# Tuning an antibody Fv against a 2OG-Fe(II) oxygenase

The target was a 2OG-Fe(II) oxygenase from Methylophilaceae, possibly one domain of the full protein, and the binder was an antibody Fv. All structures and binding outcomes here were computed rather than measured.

Target: MTSPTLQHSISTITDNIAKQGYAVIEQFLNPQEIACLATHAKFLQNAGEMHKATTGITKVENPTLRGDFIHWIDASDASEAEIDYLNLMSELQQAINQAFFLGLFEFESHFAIYPPGAGYQKHLDQFIGKSERKISSILYLNDDWKAEDGGQLRMYLDENDTTRFIDITPQAGKMVVFLSSDFLHEVLPANRERMSITGWFRARSLNS

Starting design: VH: QVQLVQSGAEVKKPGASVKVSCKASGYTFIDEYMHWVRQAPGQGLEWIGKINTVTEFPHFNQKFEDRATLTVDRSTSTVYMELSSLRSEDTAVYYCAKRVKVKKVYWGQGTTVTVSS VL: DIQMTQSPSSLSASVGDRVTITCRTSGNIKNYLAWYQQKPGKAPKLLIYNNKSSKDAVPSRFSGSGSGTDYTLTISSLQPEDFATYYCQHFYSTPYTFGGGTKVEIK

Backbone model:
């Protein structure tokens, strides 16, 4: 069942996607929900379940391009915290489909942890590969984020004019949702550890 | 190897409280939940609630929310379930259980609580 | 709250019989369902997780099926050690309710 607060946040997300192609919700989850997810991310890290991220079809590590460690969420072997998050995102998927008729059928997601000094170079989330990512989502898990910590998501509002961008701080509870093909973005380096859950809503691929 | 060891049997009068302990060993006490389940004599299983052993945030079946308290002592790797305002229908075996992902569930041996006048 | 209706509440069967136990839910639980076996005086034992996946060392005669709101545990050829009570439980959202149980007895 979807709570009234979650329903309001979902409505705000769909309205802002319609208006501008992206949404930023400052308190998508409450502090208790965030604490459970953040402690799970730390558990995964301490248990050796976080692995260096790769790029492209070749799955080659390129630390100059991206410096995060990730854990893909597998619904068939998910923890309780992961199941709770997947259920929330299923509600969002349904609302996006109802509002935009996008035919989204799958949500794939992973935890990401950037060590201090690590970042992710400017890119689009729609890969050349065989997946059809339509909507990108990022939930931030970092308490007490200060301006001097760095680590902003820099999102370019016009791919032809790199002076037009917004910086989004990775504060706990913030959800960013955007059209995957429309917004170049990068993760600026932070001087502290930076945690998130990144995911994509996918439409069908005929040749995957 | 994970083991959950519960405190011994309790006999209580109506209106009293009972506090059952569940000590975990053989595994790092981590950010997963400890669950509490009970079973009255001749009856089915009933989920009471869960608590995150790191954040200490509990979740309850609404039936028990007003009378149940879940706590954690991280220094001893022990979770406690306290049930107040006991009634005769609270007579049951109380289990702690730990679910680690969907495929691993560990159970305590059970604690018999008898509520009689 | 998602309610779990398990049927039958009891059944009598002979060694070698095929046994089916059903669990119907009041809402879609997206395969987040487990099956437990319980023998008298013992804690429950997980048989099937995520609807269809057997726990290690569980005999192949146990299988789960179904989706959405209708789920089934099948024991393809009942053995003497299978006489027990069986429970379904969902873990989709709190409270994680159990079915009422099915006692499987010797005919």

Numbering runs sequentially along each chain, not by an antibody scheme.

The starting Fv sat across two target helices and a loop. VH I30, D31, E32, V54, T55 and F57 lined the helix running through target Q32 to F43. VH Y33, H35, K50 and R99 surrounded target E80 on the second helix, while VL K30, Y32, F91 and Y92 met I83, N87 and S90 farther along it. VH K101, V102 and K103 lay against the loop at target D77 and A78.

Each mutant was compared with the parent sequence, meaning the best design up to that point.

## 1. VL Y32L and VL Y96V

VL Y32L with Y96V was predicted to weaken binding. Y32, in CDR-L1, had packed on target I83, whereas leucine only grazed I83 and N87. In CDR-L3, Y96 had brushed target E80 and D84, and valine made no steady contact. The smaller side chains probably left the helix less well covered, though either mutation could have been responsible.

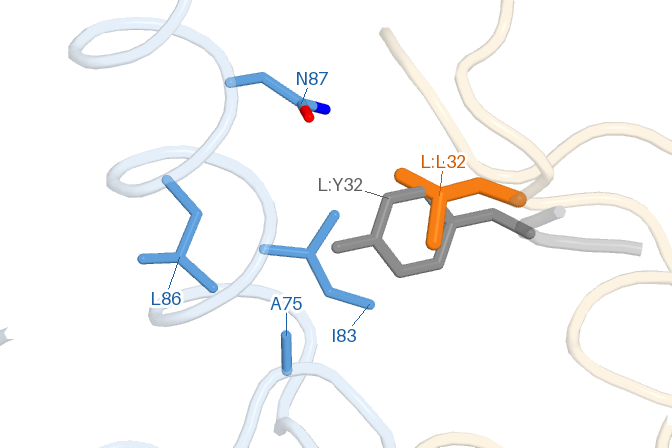
VL Y32L near target A75, I83, L86 and N87, with the old side chain in gray, the new one in orange and target residues in blue. Only one of the repeated predictions is pictured each time, with dashes for its possible hydrogen bonds; the discussion ignores those that don't recur across predictions.

## 2. VH V102Y and VL Y96N

For VH V102Y with VL Y96N, the computed result was a loss of binding relative to the parent. V102, in CDR-H3, had packed on target D77 and shared a backbone-to-backbone hydrogen bond with A78. Tyrosine traded these for a backbone hydrogen bond to D77, and VH K101 came off A78. VL N96 lacked even tyrosine's light contact with the target, so both loops had given something up.

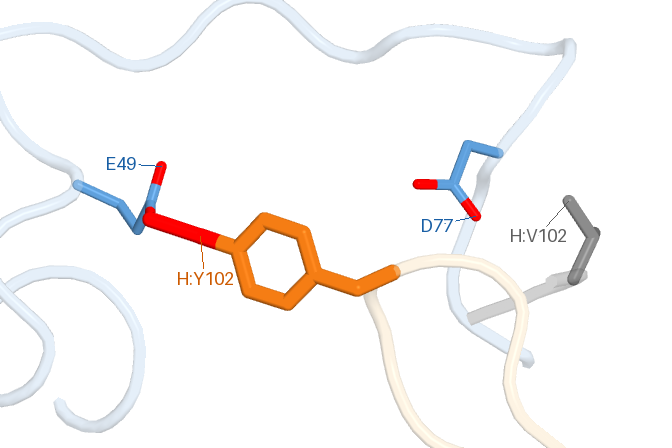
VH V102Y with target E49 and D77, the old binder laid onto the new pose.

## 3. VL K30F and VL Y96R

The VL K30F and Y96R mutant lost a great deal of predicted affinity. No reliable pose emerged, so its contacts could not be read. Phenylalanine cannot supply the hydrogen bond that K30, in CDR-L1, had made to target S90. Arginine might seem a natural partner for target E80 and D84, but it may have crowded the basic VH residues already there.

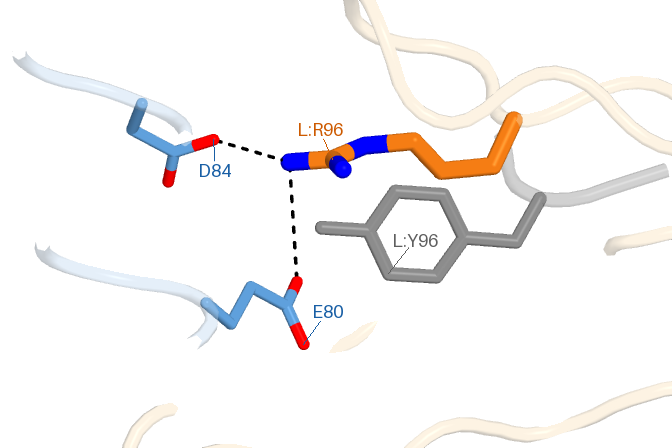
VL Y96R with target E80 and D84.

## 4. VH V102Y

VH V102Y alone was expected to leave binding about unchanged. Tyrosine again replaced valine's contacts with a backbone hydrogen bond to target D77. VH K101 stopped packing on D77 and A78, and VH K103 lost its salt bridge to D77. That tolerance suggested some flexibility in how CDR-H3 met the loop, and pointed to VL Y96N as the likelier liability in mutant 2.

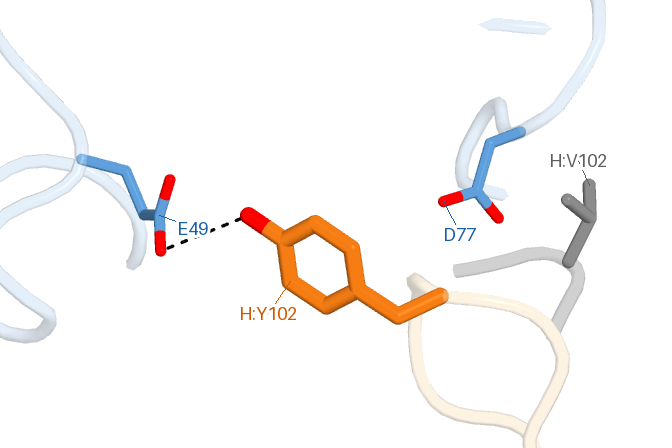
VH V102Y beside target E49 and D77, with the old binder overlaid on the new pose.

## 5. VH F57R

With VH F57R, modelled binding fell far below the parent's. The CDR-H2 phenylalanine had rested on target Q32, while arginine left Q32 and only skimmed N30. A long, charged side chain was probably a poor substitute for a nonpolar surface against this end of the helix.

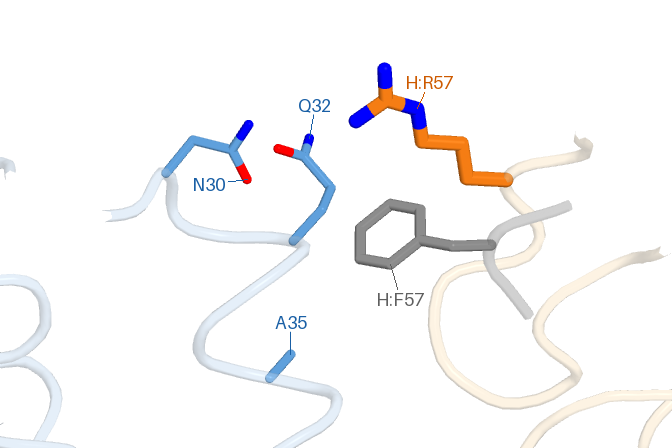
VH F57R with target N30, Q32 and A35.

## 6. VH H35R

The VH H35R mutant suffered a large drop in predicted affinity. H35, in CDR-H1, had hydrogen-bonded to target E80, and with arginine the complex could not be placed with confidence. Although the charges were complementary, this position usually lies in close quarters near the VH–VL junction, where arginine may simply have been too long.

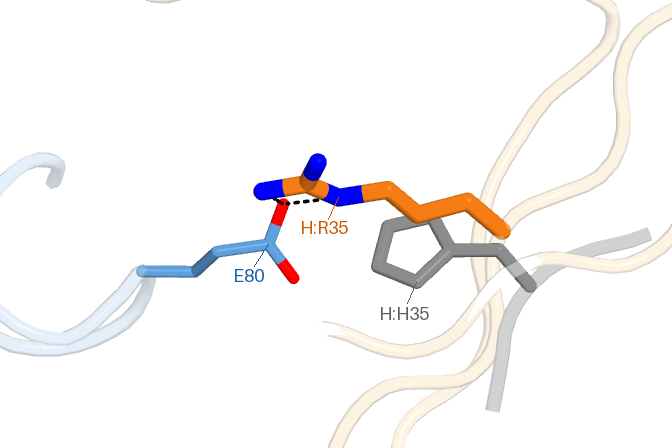
VH H35R with target E80.

## 7. VH D31L and VH V102H

Together, VH D31L and V102H were predicted to weaken binding severely, and no dependable pose remained. D31, in CDR-H1, had packed on target F43, and V102 had held D77 and A78. Position 102 had already accepted a bulky tyrosine, which cast some suspicion on losing the aspartate, but neither mutation was tested alone.

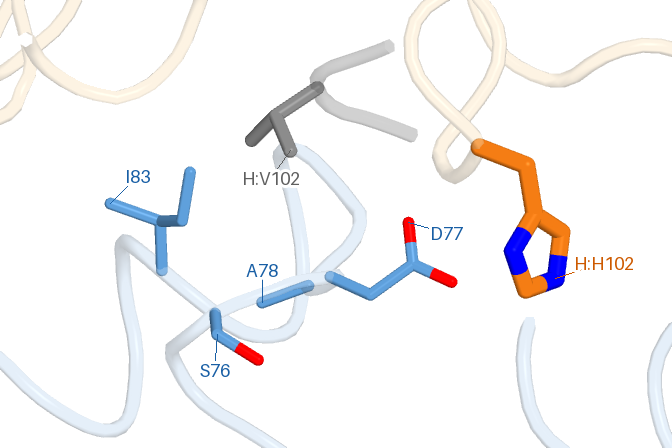
VH V102H with target S76, D77, A78 and I83, the mutant laid onto the earlier design's pose.

## 8. VL Y92F

For VL Y92F, computed binding was on a par with the parent's. Both residues packed on target N87 and hydrogen-bonded to it through the backbone. Neither interaction needs tyrosine's hydroxyl, which plausibly explains why CDR-L3 could spare it.

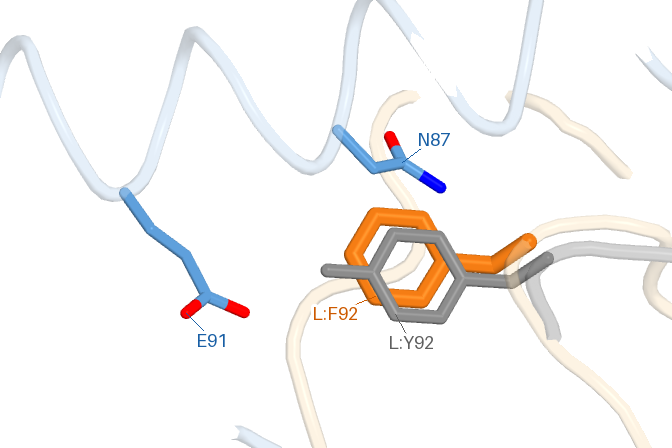
VL Y92F with target N87 and E91.

## 9. VL F91Q

The VL F91Q mutant roughly kept its predicted affinity. F91, in CDR-L3, had packed on target I83, which glutamine only just reached, and the hydrogen bond from VH E32 to target H40 disappeared. The contacts did not explain why these losses cost so little.

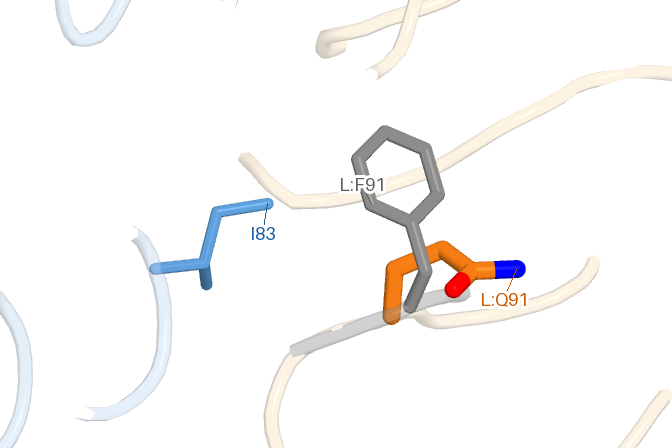
VL F91Q with target I83.

## 10. VH T55D and VH V102T

VH T55D with V102T was expected to weaken binding sharply and gave no trustworthy pose. T55, in CDR-H2, had packed on target A35, whose methyl group offers a carboxylate no partner. Threonine resembles the valine that had lain on target D77, so T55D looked the likelier cause, although the pairing left that unproven.

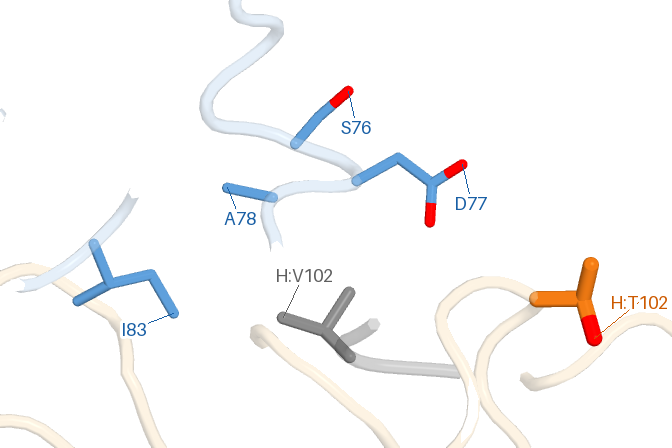
VH V102T with target S76, D77, A78 and I83, the mutant superimposed on the earlier design's pose.

## 11. VH Y33K

The modelled result for VH Y33K was a heavy loss of binding, with no well-defined pose. The CDR-H1 ring had packed against target E80. Lysine offered an opposite charge, but VH K50 and R99 were already beside that glutamate, and a broad packing surface was probably worth more than another cation.

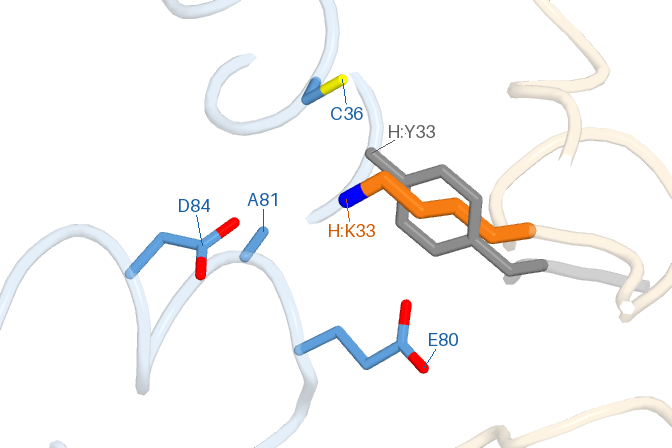
VH Y33K with target C36, E80, A81 and D84.

## 12. VL F91Y

The VL F91Y mutant gained predicted affinity and became the parent sequence. Tyrosine kept phenylalanine's packing on target I83, and VL Y96 now packed properly on E80. Meanwhile, VH E32 lost its hydrogen bond to target H40, and VH K103 its salt bridge to D77. The new hydroxyl had no evident target partner, so the benefit may have come indirectly, from CDR-L3 settling against the helix.

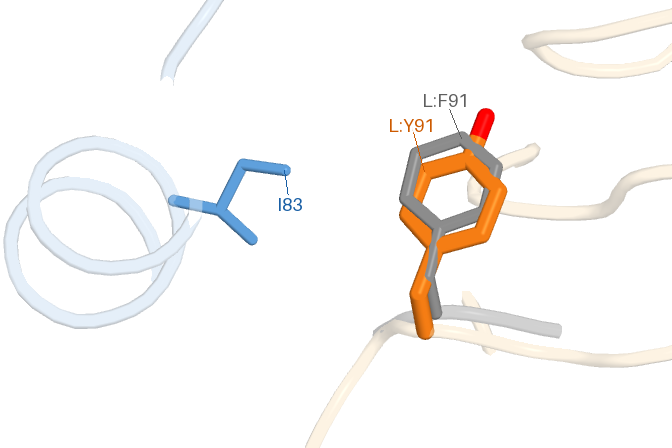
VL F91Y with target I83.

## 13. VH D31S and VL K30F

Added to the new parent, VH D31S and VL K30F were predicted to weaken binding greatly, leaving no credible pose. In this parent, D31 had packed on target T39, H40 and F43 and hydrogen-bonded to T39 and H40, including the H40 backbone. Serine is shorter and uncharged, while K30F again removed the group that bonded to target S90. Either loss could have mattered.

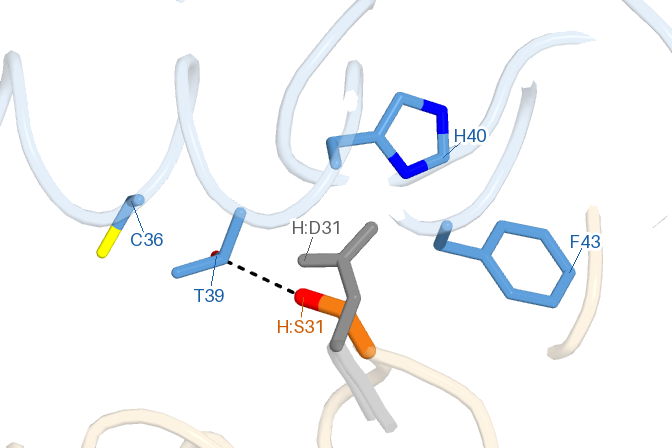
VH D31S with target C36, T39, H40 and F43.

## 14. VL Y32W and VL Y92F

For VL Y32W with Y92F, the computed result was stronger binding, and both mutations joined F91Y in the parent sequence. Where Y32 had packed only on target I83, tryptophan covered A75, I83 and L86 and hydrogen-bonded to N87. F92 kept its N87 contacts and also reached target M1.

Nearby, VL N50 gained a hydrogen bond to the target A75 backbone. VH E32 recovered its bond to target H40, while VH D31 lost its bonds to T39 and H40. Since Y92F alone had been neutral in the earlier parent, tryptophan probably drove the gain, its large ring suiting the nonpolar patch and its NH suiting the asparagine.

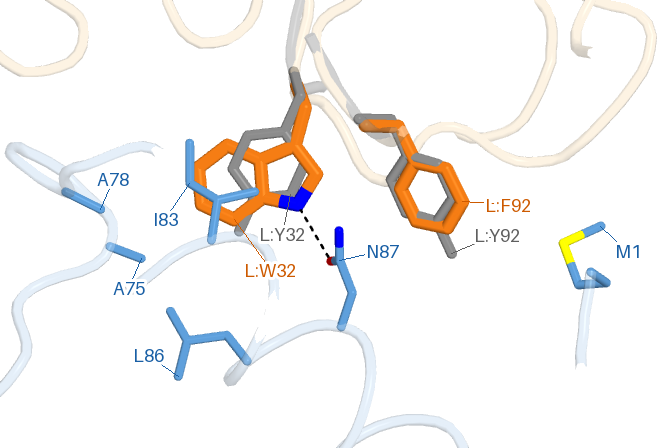
VL Y32W and Y92F with target M1, A75, A78, I83, L86 and N87.

## 15. VH F57V

The VH F57V mutant held about the same predicted affinity and was not carried forward. Valine packed on target Q32 just as phenylalanine had. Set beside F57R, this suggested that the position needed nonpolar contact more than an aromatic ring.

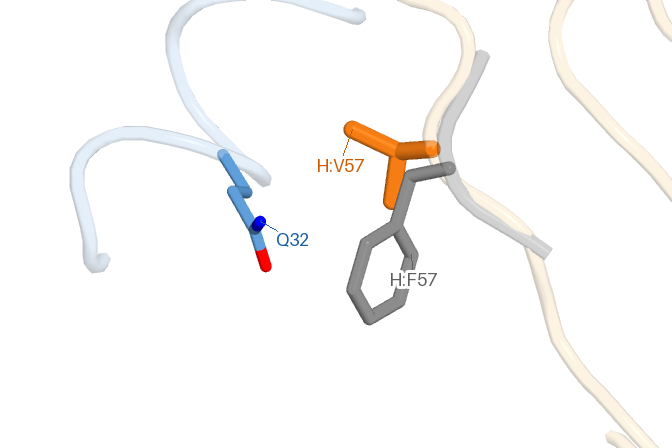
VH F57V with target Q32.

## What this target wants

The best design carried VL Y32W, F91Y and Y92F with VH unchanged. It was predicted to bind far better than the start, with a confidently modelled interface.

Final design: VH: QVQLVQSGAEVKKPGASVKVSCKASGYTFIDEYMHWVRQAPGQGLEWIGKINTVTEFPHFNQKFEDRATLTVDRSTSTVYMELSSLRSEDTAVYYCAKRVKVKKVYWGQGTTVTVSS VL: DIQMTQSPSSLSASVGDRVTITCRTSGNIKNWLAWYQQKPGKAPKLLIYNNKSSKDAVPSRFSGSGSGTDYTLTISSLQPEDFATYYCQHYFSTPYTFGGGTKVEIK

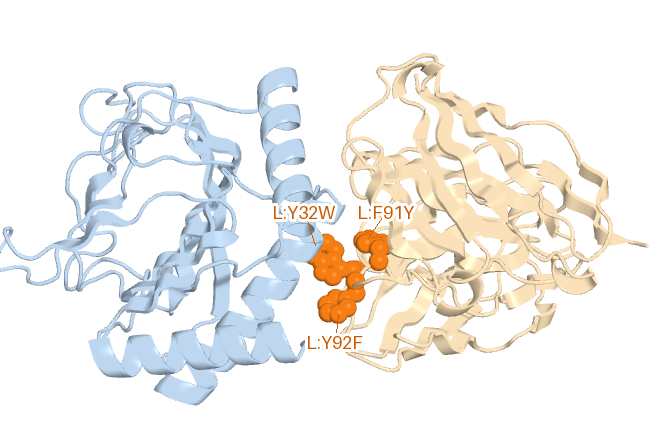
The whole final complex, with the target in pale blue, the binder in pale orange and side chains that differ from the start as orange spheres.

The predictions favored aromatic VL side chains along the target's I83–N87 helix: tryptophan at 32, tyrosine at 91 and 96, and either phenylalanine or tyrosine at 92. Around target E80, they favored keeping VH Y33 for packing and H35 for hydrogen bonding, with K50 and R99 supplying salt bridges. On the other helix, VH V54, T55 and a nonpolar residue at 57 provided packing, while E32 bonded to target H40. CDR-H3 covered target D77 and A78 with some room for variation.

The clearest things to avoid, by these predictions, were positive charges at VH 33, 35 and 57, even beside an acidic target residue. Replacing VH D31, VH T55, VL K30 or VL Y96, or shrinking VL 32, also looked risky, though that evidence came only from paired mutations.